Mutating a nanobody against the pyocin activator protein PrtN

The target, PrtN from Acinetobacter: MLTDLTTSDYLFLKYRSVHIKLEDVVKEYYPNLNKENMLTRARQQRFPFTCFRIDESQKGAFFVNLHELAEVIDDIYRIQYSIFQNKVQKAIKAS

The starting nanobody, numbered sequentially along its chain: QVQLQESGGGLVQPGGSLRLSCAASGTDLRDTKTGWYRQAPGKERELVASISKFDIINYAESVEGRFTISRDNVKNTLYLQMNSLKPEDTAMYYCRDGLTGSWGQGTQVTVSS

This is the structural model for those sequences.
Amino acid sequence: MLTDLTTSDYLFLKYRSVHIKLEDVVKEYYPNLNKENMLTRARQQRFPFTCFRIDESQKGAFFVNLHELAEVIDDIYRIQYSIFQNKVQKAIKAS
Amino acid sequence: QVQLQESGGGLVQPGGSLRLSCAASGTDLRDTKTGWYRQAPGKERELVASISKFDIINYAESVEGRFTISRDNVKNTLYLQMNSLKPEDTAMYYCRDGLTGSWGQGTQVTVSS
């Protein structure tokens, strides 16, 4: 019964960690975000996922939890799909 | 459509307390990372406190120990209890839905002697 991969399973296969460096997440999902703006957004907790440091220093790297990231990705998809479906239904009724 | 309505701001003396509320509609606060931000005149909007869907809380250093963020899932409302208020806490306070990036209209807090 392990024939289906969840988003968490896929992310683990890709990143091989339960806590992923924020830089790696941003490189993939926010490719136009430069490092300075990434760090500012992380410090301001303006990502949809929690950014935290393991090293207490202000120079420590930020990390993201794999399971929270997976839920955020799935939540974004569900929201965008609902918006898309509403546009399709309106277009069908207008035709 | 996500709508966020802040309330509870006002004029208060230093050392006083206020409780801000953010009523949400079009989103369930249990399902989103949310937070309070503030913007003083001439300054950038800055984090005050955030709470994730897993109840992970972050405070700005300048307010830690004085402010408390909380969420009422029955009322779908985010709160900020502000104690020991200082003049530097004077700002417009906004709540934010972290998943959509939506902002409320803000509530003014003024701390003056």

All structures here, and every gain, loss or lack of change, are computational estimates rather than measurements.

What happens when the nanobody's serine 52 is changed to threonine and arginine 96 to lysine? Ser52, in CDR2, grazes the target's Thr50 and Glu68, while Arg96, in CDR3, rests against target Arg46 and hydrogen-bonds to its backbone. The mutant ranks far worse than the start and has no reliable modelled pose. Lysine keeps the charge but may not reproduce arginine's hydrogen bonding, though either mutation could be responsible.

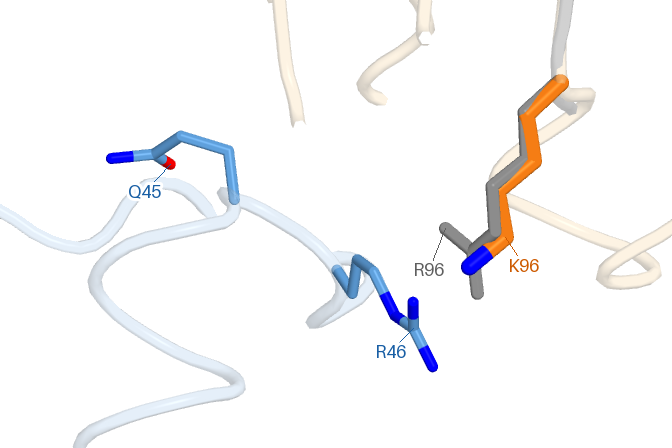
Arginine 96 to lysine, laid onto the earlier design's pose near target Gln45 and Arg46, with the old side chain gray, the new one orange and target residues blue. Dashes in these pictures mark polar contacts in a single prediction; a bond that most other predictions lack is treated as absent in the text.

What about isoleucine 56 to tryptophan, together with arginine 96 to lysine? Ile56, in CDR2, only brushes target Thr50, and Arg96 bonds to the target backbone at Arg46. The result is a large predicted loss, again without a trustworthy pose. Suspicion falls on the lysine shared by both mutants, but it is never tested alone.

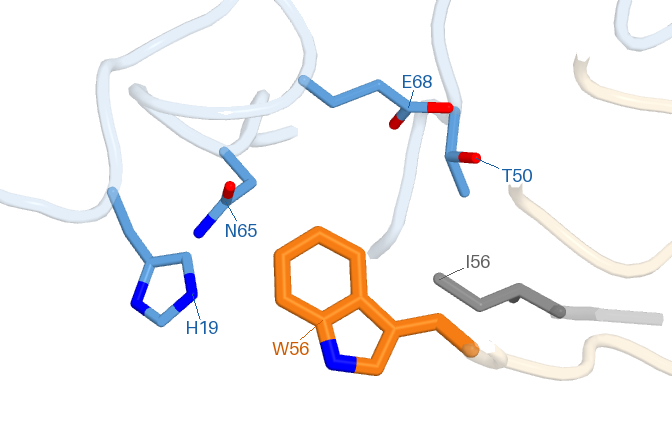
Isoleucine 56 to tryptophan, with target His19, Thr50, Asn65 and Glu68.

How does the design respond to lysine 53 to tyrosine and leucine 99 to valine? Lys53, in CDR2, forms salt bridges with Glu71 and Asp75 on a target helix, and Leu99, in CDR3, lies against that helix's Asp75 and Ile79. The predicted effect is strongly negative, and the binding position is uncertain. Tyrosine cannot form salt bridges and valine has less reach, so both may contribute.

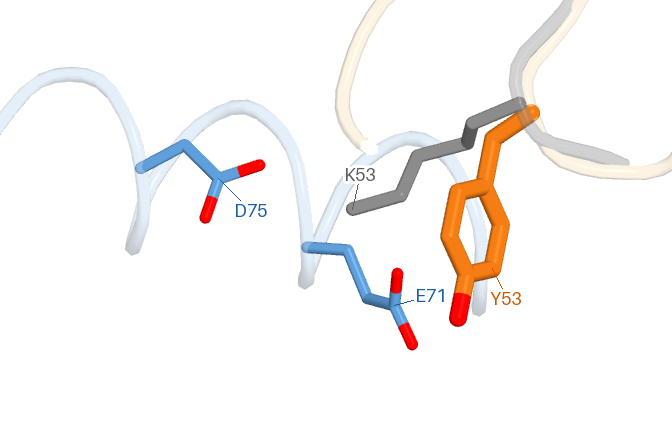
Lysine 53 to tyrosine, laid onto the earlier design's pose, with target Glu71 and Asp75.

What follows from lysine 33 to tryptophan and glycine 98 to methionine? Lys33, in CDR1, nestles against a target loop, hydrogen-bonding to the backbone of Gln45, Phe47 and Phe49 and to the Gln45 side chain. Gly98, in CDR3, just reaches target Pro48. This mutant is far inferior by the score and yields no dependable pose. Two enlarged side chains may crowd the loop, and tryptophan cannot supply all of lysine's bonds.

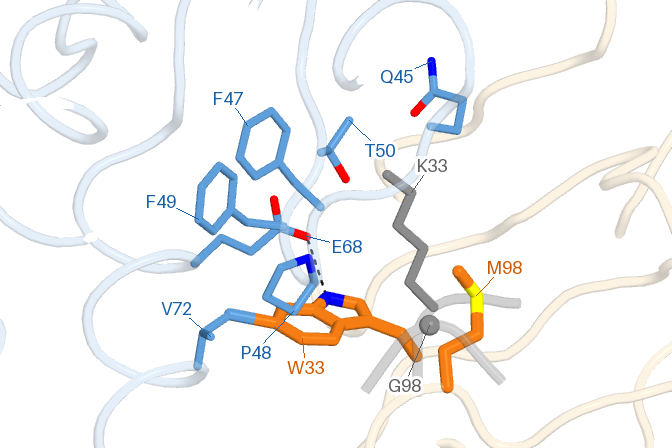
Lysine 33 to tryptophan and glycine 98 to methionine, with target Gln45, Phe47, Pro48 and Phe49.

What does aspartate 31 to arginine do? Asp31, in CDR1, makes marginal contact with target Asp75. The mutant ranks better and becomes the running best. Arg31 forms a salt bridge with Asp75, so the gain probably comes from replacing a like-charged pair with an attractive one. That appears to outweigh having the target's positive Arg78 close by.

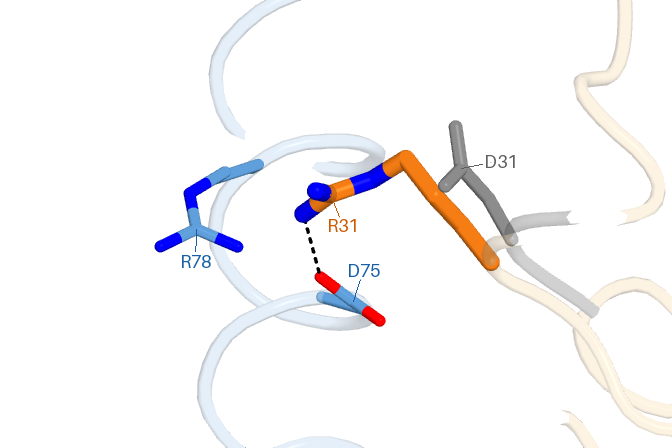
Aspartate 31 to arginine, with target Asp75 and Arg78.

With Arg31 carried forward, what is the effect of glycine 98 to leucine? The glycine has only its faint contact with target Pro48. This single mutation is predicted to be very damaging, and the nanobody cannot be placed with confidence. A branched, nonpolar side chain may fit poorly beside the polar backbone of the target loop.

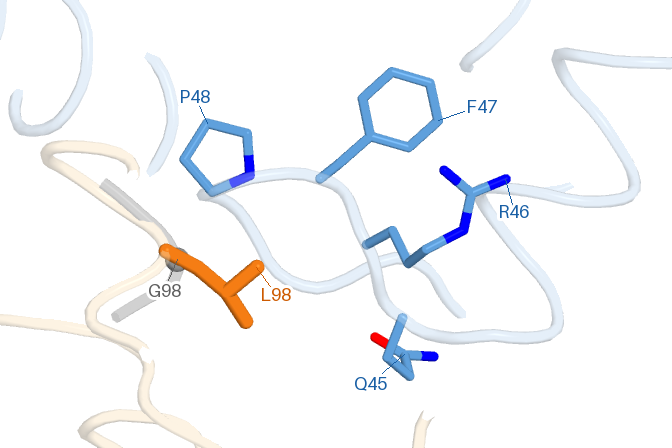
Glycine 98 to leucine, with target Gln45, Arg46, Phe47 and Pro48.

How do phenylalanine 54 to histidine and leucine 99 to lysine fare together? Phe54, in CDR2, leans on target Glu68, and Leu99 on target Asp75 and Ile79. They rank far below the running best, with no reliable pose. Both replace hydrophobic side chains with more polar ones, which may cost more in packing than the nearby target acids can repay.

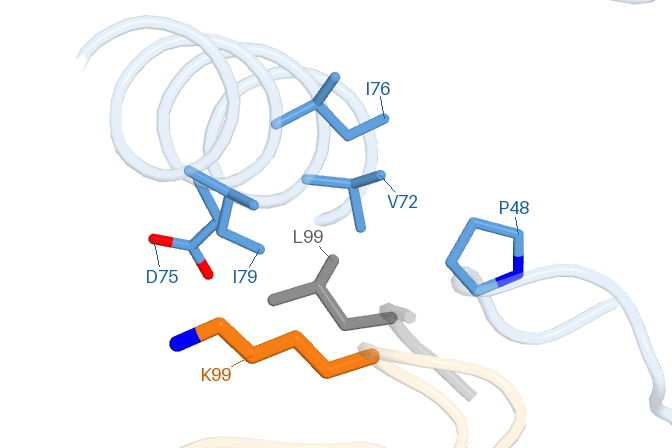
Leucine 99 to lysine, with target Val72, Asp75, Ile76 and Ile79.

And serine 50 to alanine with leucine 99 to serine? Ser50, in CDR2, sits against target Gln45, while Leu99 covers target Asp75 and Ile79. The predicted loss is large. Ala50 keeps the Gln45 contact, but Ser99 scarcely reaches Ile79, and the nanobody's Lys33 loses its bonds to the backbone of Gln45 and Phe47. Shrinking residue 99 seems the likelier cause, although the mutations are not separated.

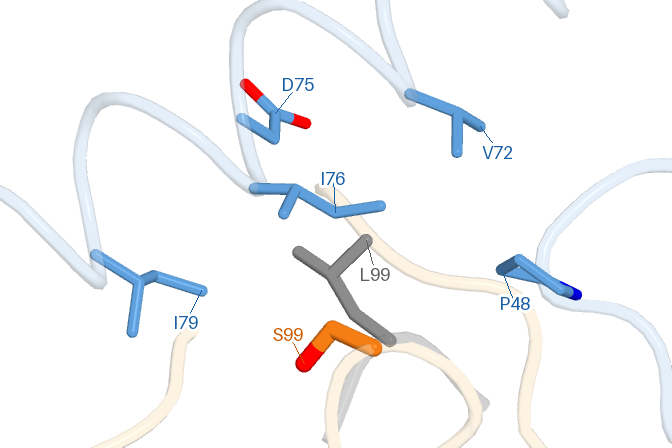
Leucine 99 to serine, with target Val72, Asp75, Ile76 and Ile79.

What comes of serine 52 to arginine and arginine 96 to tryptophan? Ser52 lightly touches target Thr50 and Glu68, and Arg96 holds the backbone of target Arg46. The pair ranks much worse. Arg52 gains a hydrogen bond to Thr50 and a salt bridge with Glu68, but Trp96 merely rests on Arg46. The nanobody's Lys33, Arg45 and Leu47 also lose hydrogen bonds to the target's Phe49, Arg46 and Gln44, respectively. The new contacts apparently cannot make up for this looser hold.

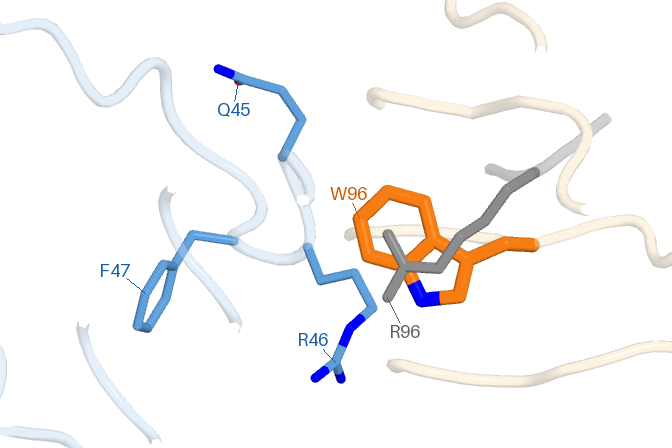
Arginine 96 to tryptophan, with target Gln45, Arg46 and Phe47.

What about threonine 100 to tryptophan alone? Thr100, in CDR3, hardly touches target Ile79. The predicted effect is strongly negative. Trp100 lies against target Ile79 and Gln80, and the nanobody's Leu99 picks up target Ile76, while its Arg96 comes near the like charge of target Arg46. That repulsion might matter, but the contacts do not clearly explain so large a loss.

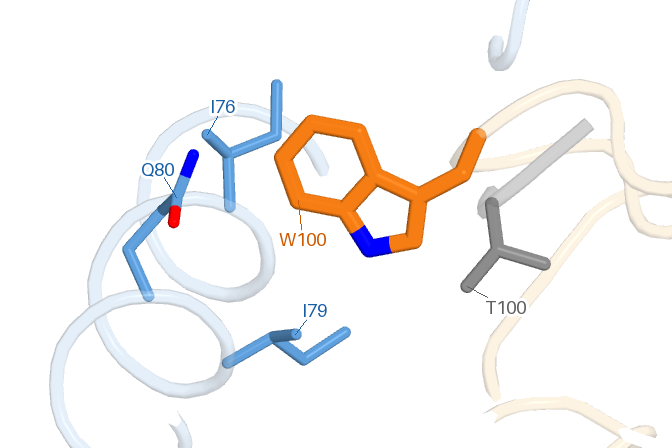
Threonine 100 to tryptophan, with target Ile76, Ile79 and Gln80.

Where do lysine 33 to histidine and glycine 98 to tyrosine leave the design? Lys33 makes its cluster of bonds to the target loop, now also touching target Thr50, and Gly98 skims target Pro48. The mutant is far inferior by the score, and its pose is unresolved. Given the result with leucine at 98, the bulky tyrosine is a plausible cause, though histidine may contribute.

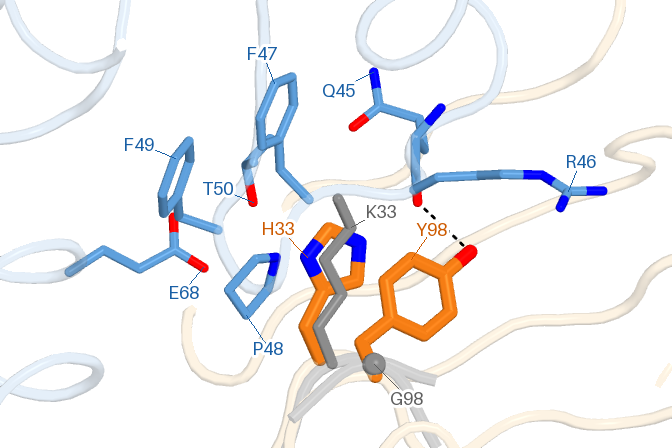
Lysine 33 to histidine and glycine 98 to tyrosine, with the target's Gln45 to Thr50 and Glu68.

What happens with serine 52 to tyrosine and threonine 100 to tyrosine? Both original residues are peripheral, Ser52 near target Thr50 and Glu68, and Thr100 near target Ile79. The mutant shows a large predicted loss and no convincing pose. Alongside the tryptophan result, this suggests that position 100 is poorly suited to large rings, although Tyr52 could also be at fault.

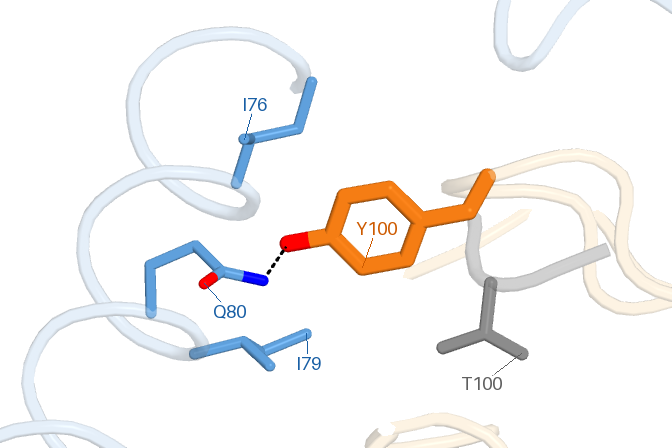
Threonine 100 to tyrosine, with target Ile76, Ile79 and Gln80.

How does the design take lysine 53 to glutamate? The lysine pairs with target Glu71 and Asp75. Reversing its charge is predicted to be very damaging and leaves no reliable pose. Glutamate would face two acids with another negative charge, most likely turning attraction into repulsion.

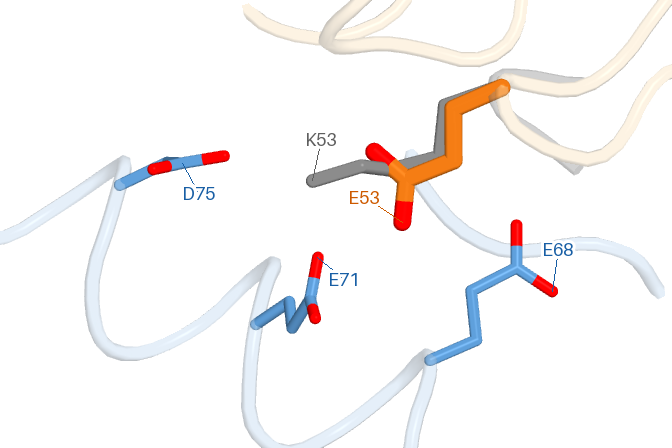
Lysine 53 to glutamate, laid onto the earlier design's pose, with target Glu68, Glu71 and Asp75.

What results from lysine 33 to methionine and leucine 99 to asparagine? Lys33 bonds to the target loop, and Leu99 contacts target Asp75 and Ile79. The mutant ranks far worse. Met33 touches Pro48 and Thr50 of the target but forms no hydrogen bonds, and Asn99 keeps only Ile79. The nanobody's Lys53 and Ile56 add packing against target Glu71 and Thr50, which seemingly cannot offset what is lost.

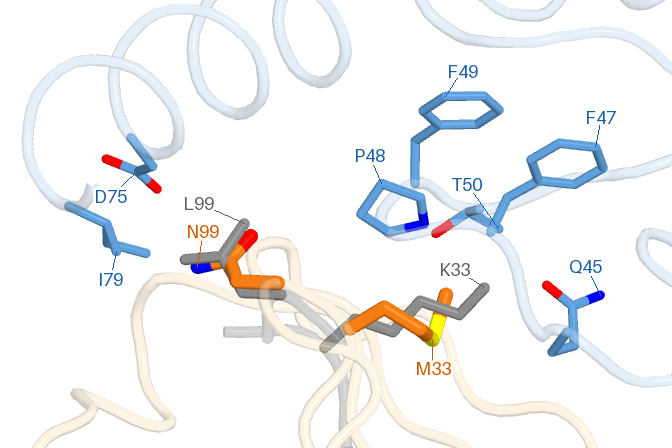
Lysine 33 to methionine and leucine 99 to asparagine, with target Gln45, Pro48, Thr50, Asp75 and Ile79.

What about arginine 31 to serine with lysine 33 to leucine? Arg31 has its salt bridge to target Asp75, and Lys33 its bonds to the target loop. Here the predicted effect is heavily negative. Ser31 only grazes Asp75, and Leu33 lies on Gln45, Pro48 and Phe49, hydrogen-bonding only through its backbone, to Pro48. Elsewhere in the nanobody, Thr32 gains a bond to the Pro48 backbone, Asn58 leaves Gln45, and Arg96 nears the positive Arg46 of the target. Losing both the salt bridge and lysine's bonds probably dominates.

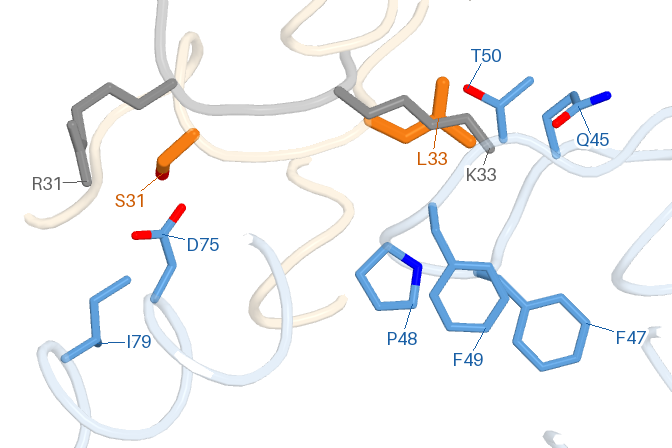
Lysine 33 to leucine and arginine 31 to serine, with target Gln45, Pro48, Phe49 and Asp75.

How do lysine 53 to arginine and glycine 98 to asparagine fare? Lys53 bridges target Glu71 and Asp75, while Gly98 has slight contact with target Pro48. The combination is predicted to be advantageous and becomes the running best. Arg53 keeps both salt bridges and also lies against Glu71. Asn98 hydrogen-bonds to the backbone of target Gln45 and rests on target Arg46, so a compact polar group may suit this spot where leucine does not. Either mutation, or both, could account for the gain.

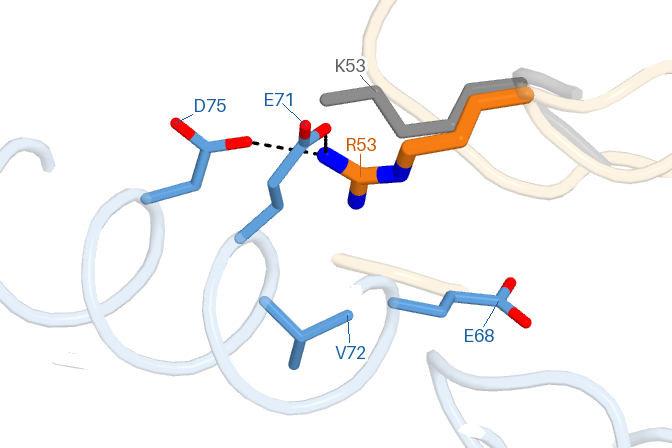
Lysine 53 to arginine, with target Glu68, Glu71, Val72 and Asp75.

With Arg31, Arg53 and Asn98 in place, what does lysine 33 to histidine do alone? Lys33 still bonds to target Gln45, Phe47 and Phe49. The mutation is predicted to be tolerated, ranking about level, and the running best keeps its lysine. His33 preserves the packing on target Gln45, Pro48, Phe49 and Thr50, plus one hydrogen bond to the Phe47 backbone, which may be enough. This points to Tyr98 in the earlier histidine mutant, although the backgrounds differ.

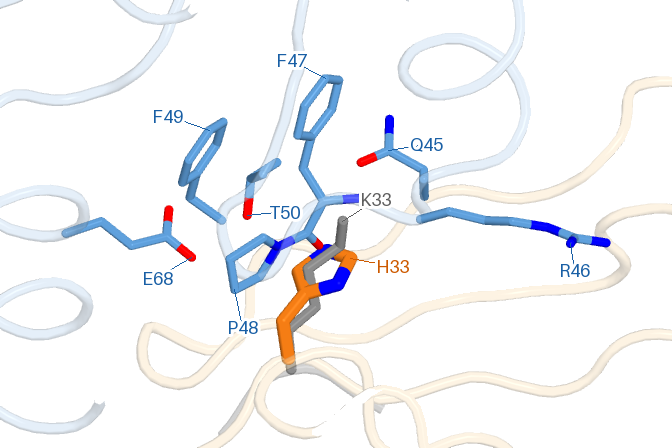
Lysine 33 to histidine, with the target's Gln45 to Thr50 and Glu68.

What is the effect of asparagine 58 to threonine and asparagine 98 to arginine? Asn58, in CDR2, touches target Gln45, while Asn98 bonds to that residue's backbone and contacts target Arg46. The mutant ranks far worse and lacks a dependable pose. A long, positive side chain may be unwelcome beside Arg46, but the threonine's share is unknown.

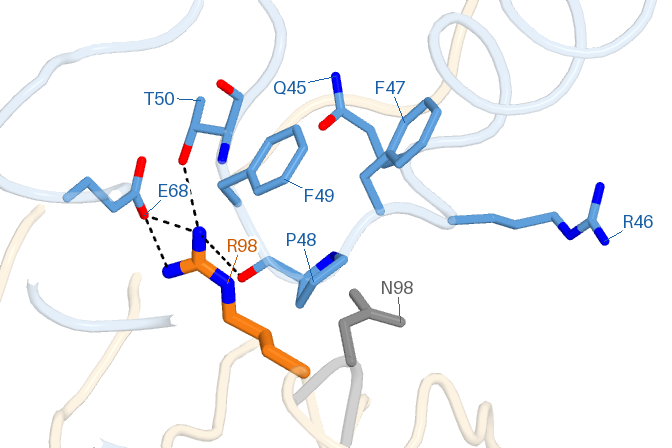
Asparagine 98 to arginine, with the target's Gln45 to Thr50 and Glu68.

The best design overall carries aspartate 31 to arginine, lysine 53 to arginine and glycine 98 to asparagine. It ranks far better than the start, and its predicted interface is moderately confident.

Its sequence: QVQLQESGGGLVQPGGSLRLSCAASGTDLRRTKTGWYRQAPGKERELVASISRFDIINYAESVEGRFTISRDNVKNTLYLQMNSLKPEDTAMYYCRDNLTGSWGQGTQVTVSS

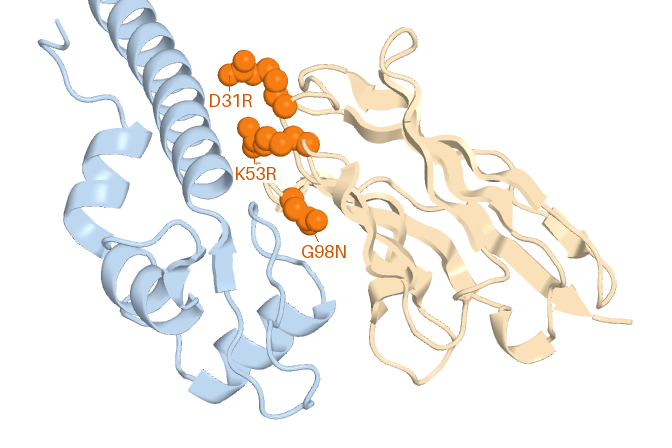
The whole final complex, with the target pale blue, the nanobody pale orange and the side chains that differ from the start as orange spheres.

So what does PrtN want from a binder? Along the target's Gln44 to Thr50, the predictions favor hydrogen bonds to the backbone. The nanobody supplies them through Lys33 (or histidine), Arg96 and the compact Asn98, supported by framework residues Tyr37, Arg45 and Leu47. Against the target helix, they favor positive charge at nanobody positions 31 and 53, facing Glu71 and Asp75, with Leu99 packing on Ile79.

The predictions disfavor an acid at 31 or 53, leucine at 98 and tryptophan at 100, each shown by a single mutation. Paired mutations suggest, less firmly, avoiding nonpolar side chains at 33, other long or bulky ones at 98, and replacements for Arg96 or Leu99. Added contacts do not by themselves bring a predicted gain, and both improvements keep the existing polar bonds while adding new ones.